The starting design was a 73-residue minibinder that rested two helices and nearby loops against a mostly helical patch of its target, a UPF0033 domain-containing protein from Actinomycetota.

Target sequence: MTGPETLDCRGQRCPLPVIALARRLPELPVGAVLRVLADDPAAAVDIPAWCRMRGQEYVGAVTDGYDVRRLT

Starting binder sequence: LTKDDIKGLLRARKFSSVSAAVNFFETALKENPDIPADKAREKIREAKNRIKSLGITTPSDAVRVMLDVLDGL

Predicted starting complex, target first:
Amino acid sequence: MTGPETLDCRGQRCPLPVIALARRLPELPVGAVLRVLADDPAAAVDIPAWCRMRGQEYVGAVTDGYDVRRLT
Amino acid sequence: LTKDDIKGLLRARKFSSVSAAVNFFETALKENPDIPADKAREKIREAKNRIKSLGITTPSDAVRVMLDVLDGL
């Protein structure tokens, strides 16, 4: 019964997807993956940059979005 | 997003124009639940005024103003 939790930010301009990511990820257990759906191409810059700044894992791009793993 | 997150994103991005940088800055402050709305408006206005008064025409100079304005937040 478990795929990654999904946060749907399609139709939102950056930095709205990374704002939503930053709010939601701490609510999940350490080790959990959050899938952020986003269609603004700038999310490909914002999301990995935020992960680096916060010590979280940028897992990679997926269909329609990006997977991020909570490490801390 | 924290103030330091916004600064880091500003540094990571390569904006195509001053307008694109201003639009990012406005959205980051206005749509961020961690920043009070009155403070967001104040910092947006401060950055726009400084960009105008200094005659800034490049995105990187605009980002430098924005980083300085955020230091006062």

Binder L1, D5 and L9 lay against target V18, I19, D46, W50 and M53, while binder R13 formed a salt bridge with target D46. Binder F24, T27 and E31 covered target P15 and L16, and binder P33 met target R23. All structures and binding outcomes here were computed, not measured. Below, residues belong to the binder unless labelled as the target's.

## Round 1: G8I and A28I

G8 grazed target M53, and A28 grazed target P15 and I19. Predicted affinity following G8I and A28I turned out far lower. No reliable pose emerged, perhaps because one or both sites lacked room for isoleucine.

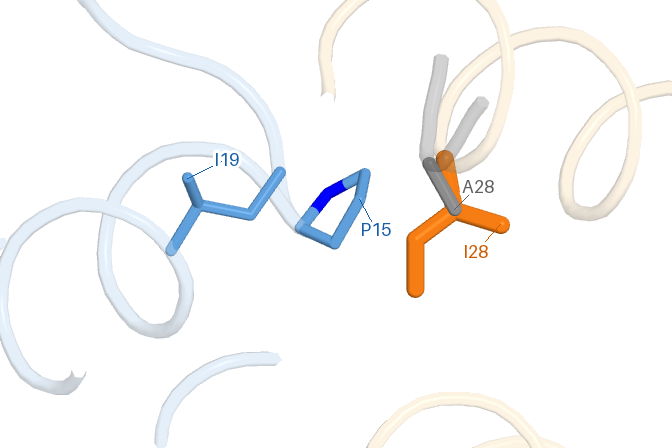
A28I near target P15 and I19, with the old side chain gray, the new one orange and target residues blue. Throughout, dashed lines are the polar contacts of just the one model drawn; the text counts only contacts that most of the models share.

## Round 2: A12I and R13E

A12 brushed target V45 and A49, and R13 paired with target D46. Relative to the reference, still the starting design, A12I and R13E seemed to leave modelled binding about the same. E13 put like charge beside target D46, and contacts shifted elsewhere, without clearly explaining this tolerance. Neither substitution was kept.

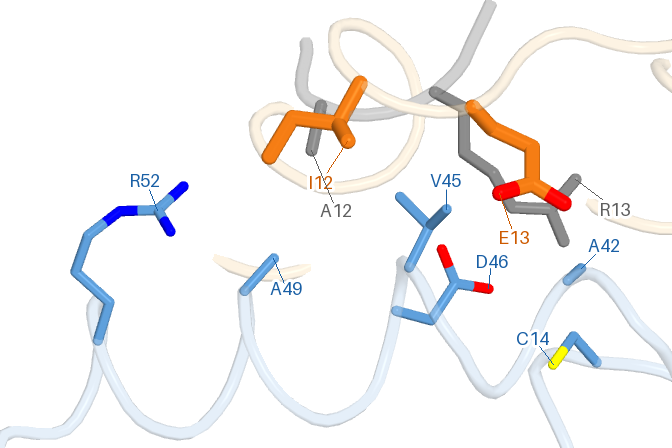
R13E and A12I near target V45, D46, A49 and R52.

## Round 3: T2Q and L9I

T2 scarcely reached target R54, and L9 lay against target D46 and M53. The predicted effect of T2Q with L9I was favorable, and this variant became the reference. Q2 rested on target R54, while I9 exchanged target M53 for V18. Either contact could have helped.

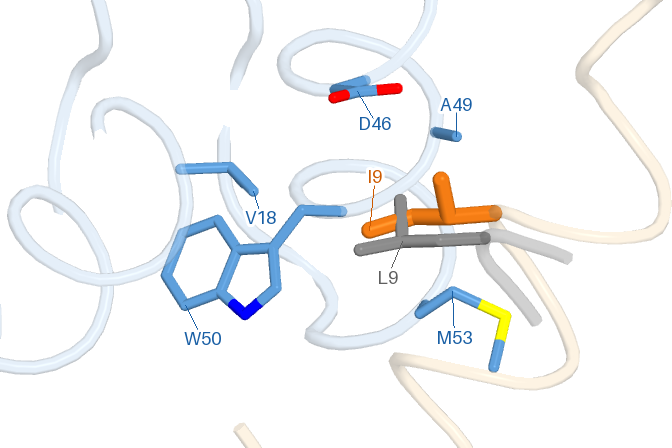
L9I among target V18, D46, W50 and M53.

## Round 4: G8F and T27K

G8 skimmed target A49 and M53, and T27 covered target P15 and L16. It seemed that G8F and T27K left expected affinity lower. F8 engaged target A49, R52 and M53, but K27 lost target L16 and R13 lost target A42, which may have outweighed the gain.

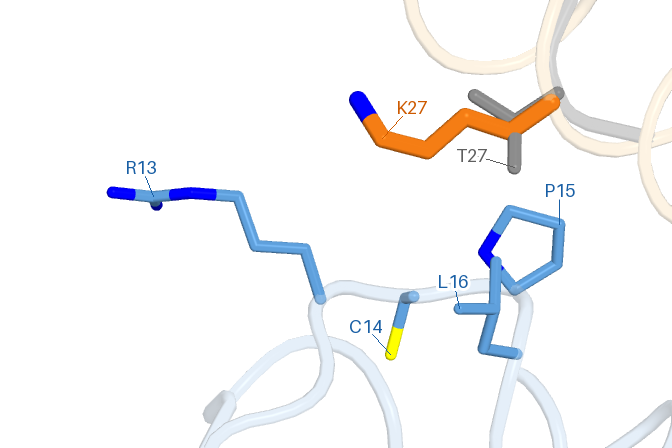
T27K beside target P15 and L16.

## Round 5: L1E and D4E

L1 sat on target V18 and I19, and D4 just reached target M53. Computed affinity after L1E and D4E was far lower. The binder had no dependable placement, plausibly because glutamate suited the hydrophobic patch under L1 poorly.

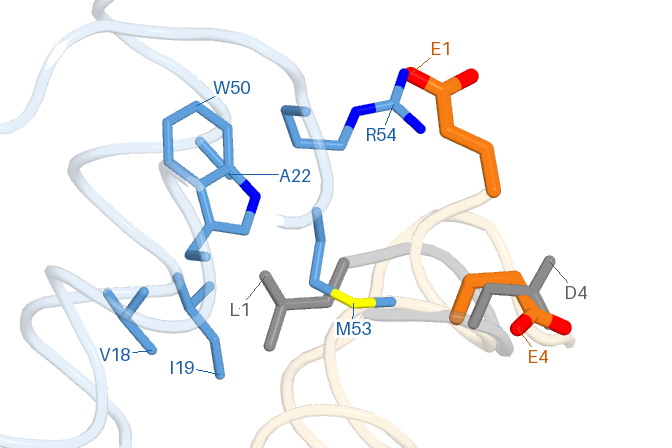
L1E and D4E laid onto the earlier pose, near target V18, I19 and M53.

## Round 6: L1K and Q2W

L1 contacted target V18 and I19, and Q2 met target R54. Against the reference, L1K and Q2W were predicted to strongly disfavor complex formation. K1 traded the hydrophobic contacts for a backbone hydrogen bond to target R54, and W2 found no lasting partner. Either loss might have loosened this end.

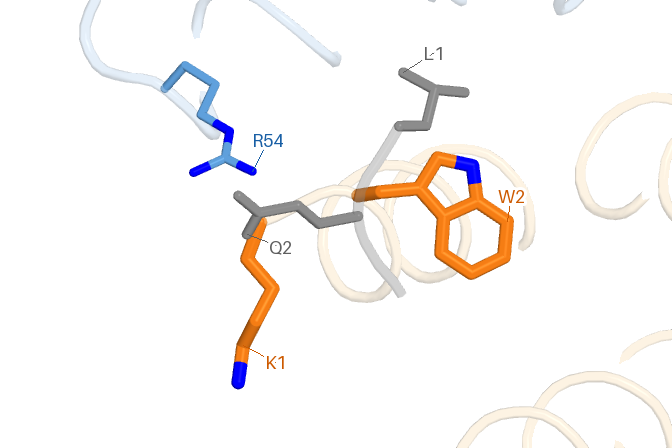
L1K and Q2W near target R54, with the old binder laid onto the new pose.

## Round 7: Q2S

Q2 leaned on target R54. The computed effect of Q2S on binding was unfavorable. S2 hydrogen-bonded to that arginine, which suggested that here the bond did not make up for glutamine's longer packing surface.

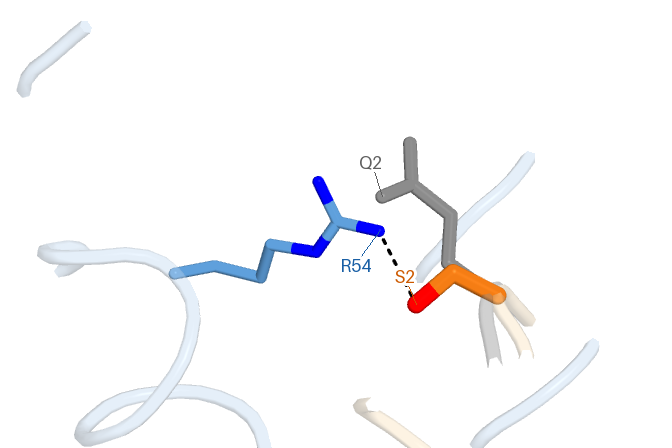
Q2S beside target R54.

## Round 8: R13N

R13 lay along target A42 and V45 and formed a salt bridge with target D46. R13N appeared to leave predicted affinity far lower. No trustworthy pose resulted, so this reference may have depended on arginine's reach or charge.

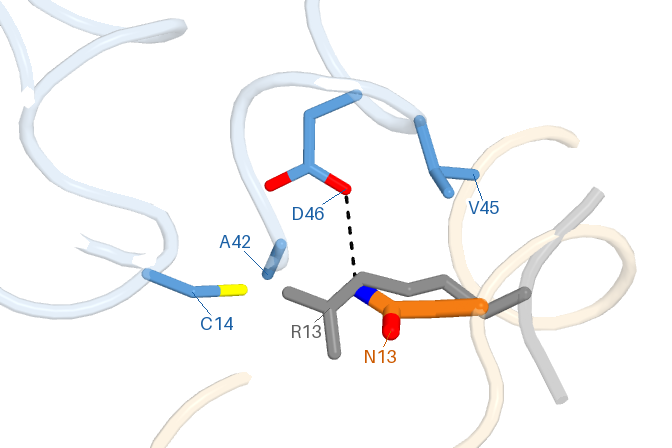
R13N near target A42, V45 and D46.

## Round 9: I9V and P33E

I9 touched target V18 and D46, and P33 touched target R23. Modelled affinity following I9V and P33E came out far lower. Both E33 and E31 formed salt bridges with target R23, but V9 lost target V18. Reduced packing or the loss of proline's rigidity may have cost more than the charge pairs supplied.

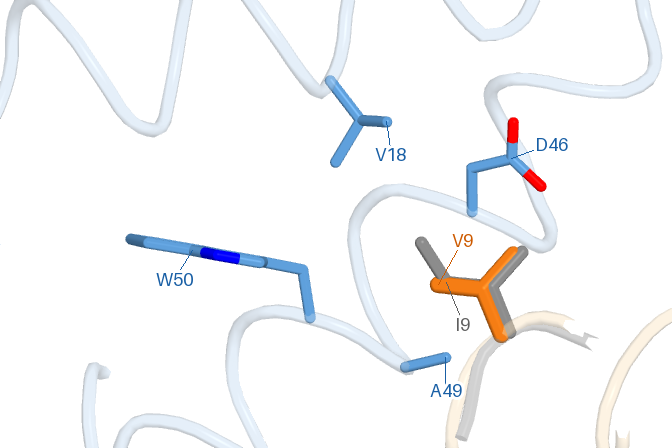
I9V near target V18, D46 and W50.

## Round 10: D5V and F24I

D5 rested against target W50 and R54, and F24 against target P15. Compared with the reference, D5V and F24I seemed to greatly disfavor the modelled complex. The pose was uncertain. Removing an acid near arginine, or an aromatic ring from proline, could each have contributed.

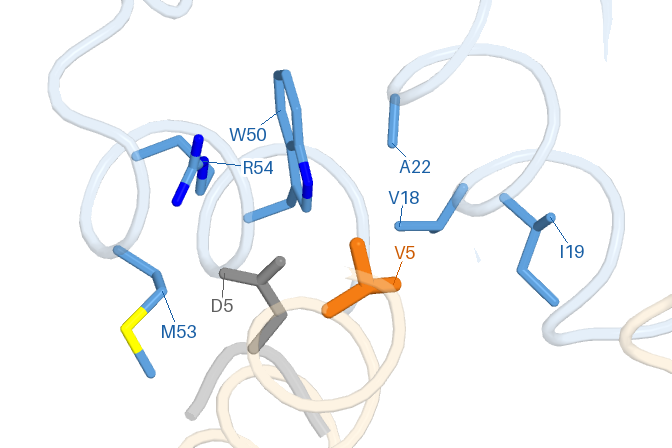
D5V near target W50, M53 and R54.

## Round 11: I9L and F24Y

I9 met target V18 and D46, while F24 met target P15. The predicted effect of I9L with F24Y was favorable, making this the reference. The restored L9 regained target M53 in place of V18. Y24 spanned target C14, P15 and D46 and hydrogen-bonded to the aspartate, an appealing explanation, although leucine may have shared the credit.

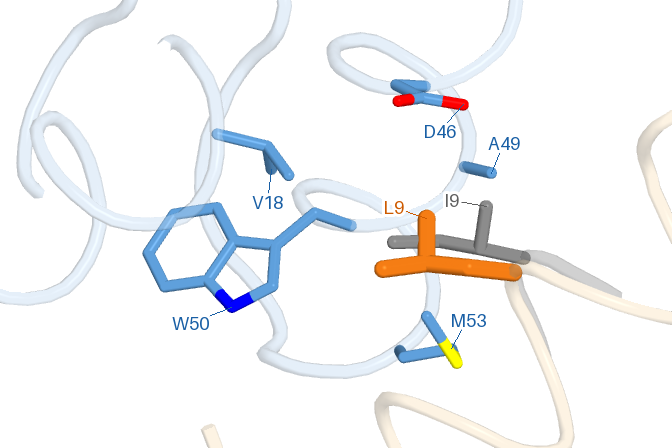
I9L among target V18, D46, W50 and M53.

## Round 12: D5F and T27W

D5 touched target W50 and formed a salt bridge with target R54, while T27 sat on target P15 and L16. D5F and T27W appeared to leave expected affinity far lower. No convincing pose was found, possibly owing to crowding or the missing charge pair.

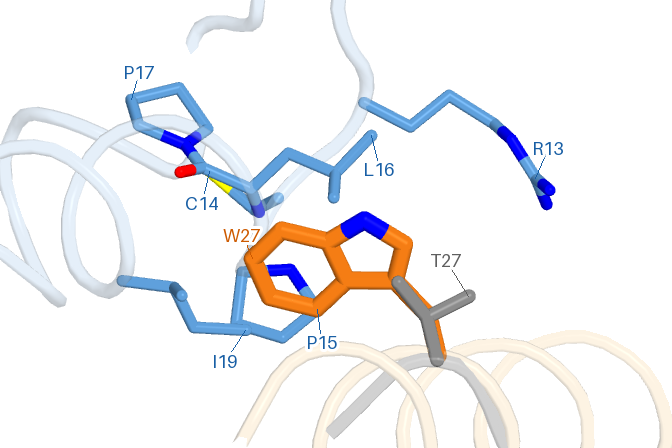
T27W laid onto the earlier pose, near target P15 and L16.

## Round 13: L9I and E31D

L9 contacted target D46 and M53, and E31 contacted target L16. Predicted affinity after L9I and E31D turned out lower. I9 again swapped target M53 for V18, while D31 kept target L16. Since L9I had also been part of a favorable pair, it could not simply be blamed.

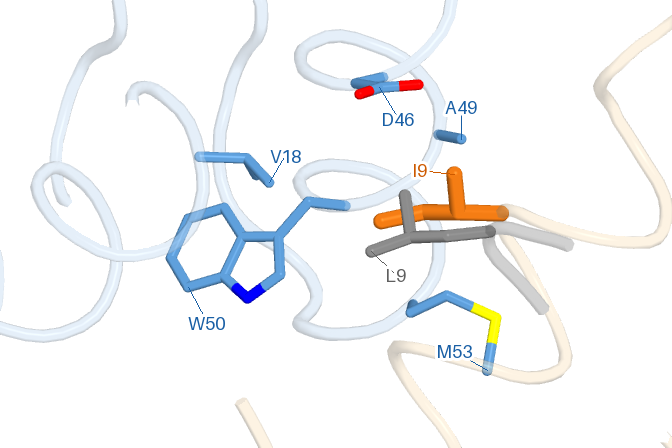
L9I near target V18, D46 and M53.

## Round 14: Y24L

Y24 covered target C14 and P15 and hydrogen-bonded to target D46. Relative to the reference, Y24L was computed to strongly disfavor binding. L24 retained only target P15, suggesting that tyrosine's ring, hydroxyl or both mattered greatly.

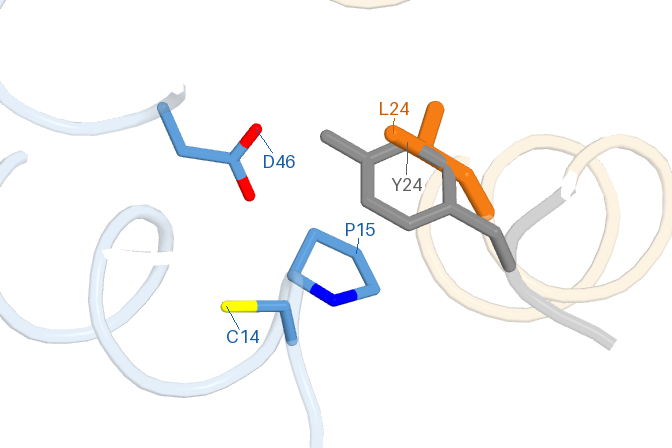
Y24L beside target C14, P15 and D46.

## Round 15: Q2S and R13H

Q2 now only brushed target R54, and R13 engaged target A42, V45 and D46. The predicted effect of Q2S with R13H was roughly neutral, and neither was kept. S2 hydrogen-bonded to target R54. H13 preserved the packing and hydrogen-bonded to target D46, hinting that the salt bridge was replaceable.

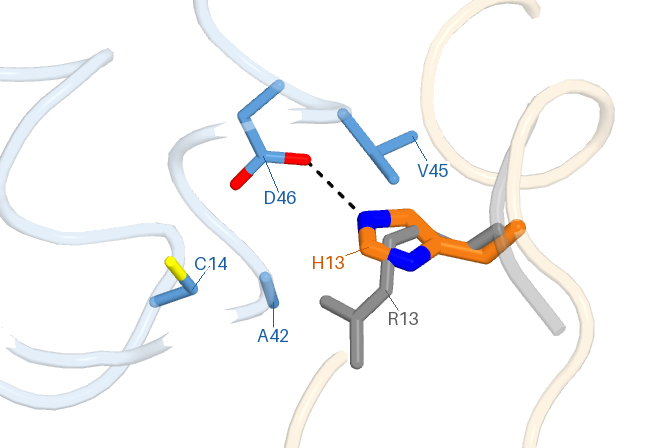
R13H near target A42, V45 and D46.

## Round 16: T27V

T27 lay over target P15 and L16. T27V seemed to leave computed affinity about where it was, and the reference stood. The similarly shaped valine kept both contacts, so size probably mattered more than threonine's hydroxyl.

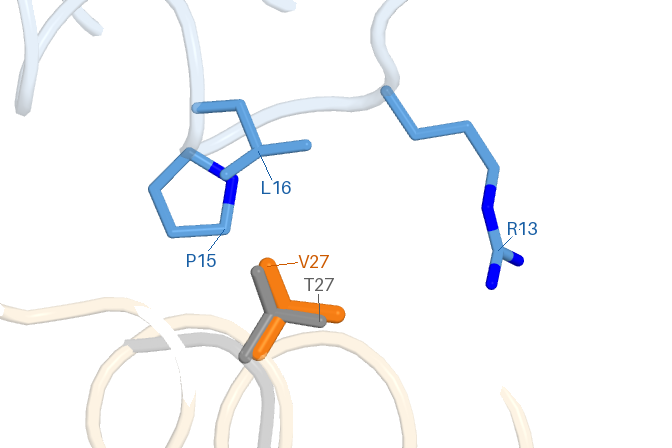
T27V beside target P15 and L16.

## Round 17: R13N

R13 still touched target A42 and V45 and paired with target D46. Predicted affinity following R13N turned out higher, and the variant became the reference. N13 gave up the packing but hydrogen-bonded to target D46. Unlike in round 8, L9 and Y24 were present, and tyrosine's hold on the same aspartate may have made arginine dispensable. The contacts alone did not explain the gain.

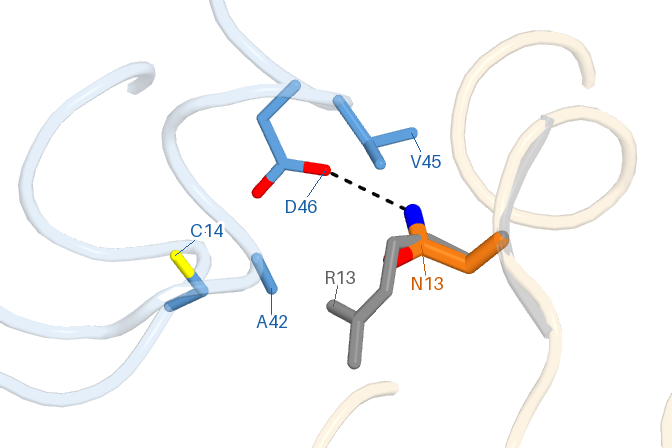
R13N near target C14, A42, V45 and D46.

## Round 18: Q2E and Y24L

Q2 hydrogen-bonded to target R54, and Y24 to target D46. Against the reference, Q2E and Y24L seemed to strongly disfavor the modelled complex. E2 formed a salt bridge with target R54, while L24 touched target C14 and P15 but lost target D46. Given round 14, removing tyrosine was the likelier cause.

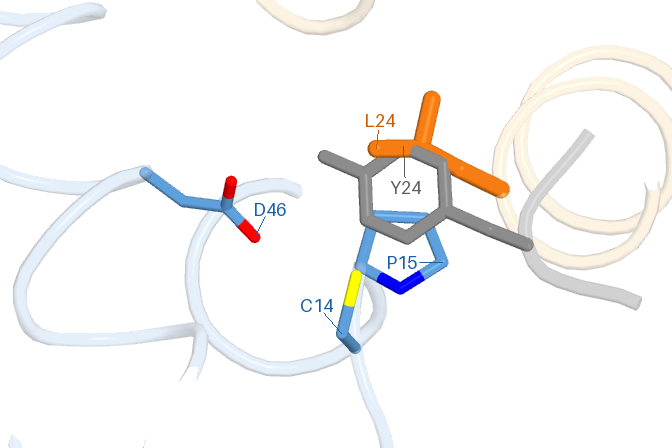
Y24L near target C14, P15 and D46.

## What this target wanted from a binder

The best design came from round 17. It carried T2Q, R13N and F24Y, and its predicted binding was far better than that of the start.

Final binder sequence: LQKDDIKGLLRANKFSSVSAAVNYFETALKENPDIPADKAREKIREAKNRIKSLGITTPSDAVRVMLDVLDGL

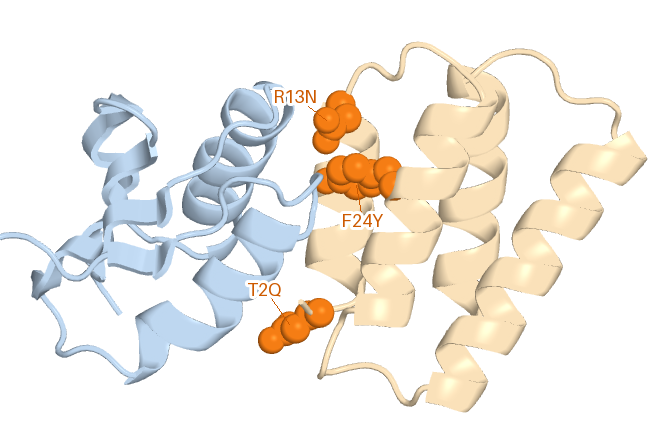
The final complex, with the target pale blue, the binder pale orange and side chains differing from the start as orange spheres.

The predictions favored tyrosine at position 24, with its ring over target C14 and P15 and a hydrogen bond to target D46. Asparagine at 13 suited that same aspartate, but only in the variant with L9 and Y24. Around them, the favored design placed leucines at 1 and 9 against target I19 and M53, glutamine at 2 and aspartate at 5 beside target R54, and E31 and P33 against target L16 and R23. Position 27 accepted a compact threonine or valine.

The clearest thing to avoid was leucine at 24. Paired substitutions also argued, less conclusively, against charge at 1, hydrophobic residues at 5, and bulk at 8, 27 or 28. Added salt bridges did not rescue predicted binding in variants that gave up other contacts.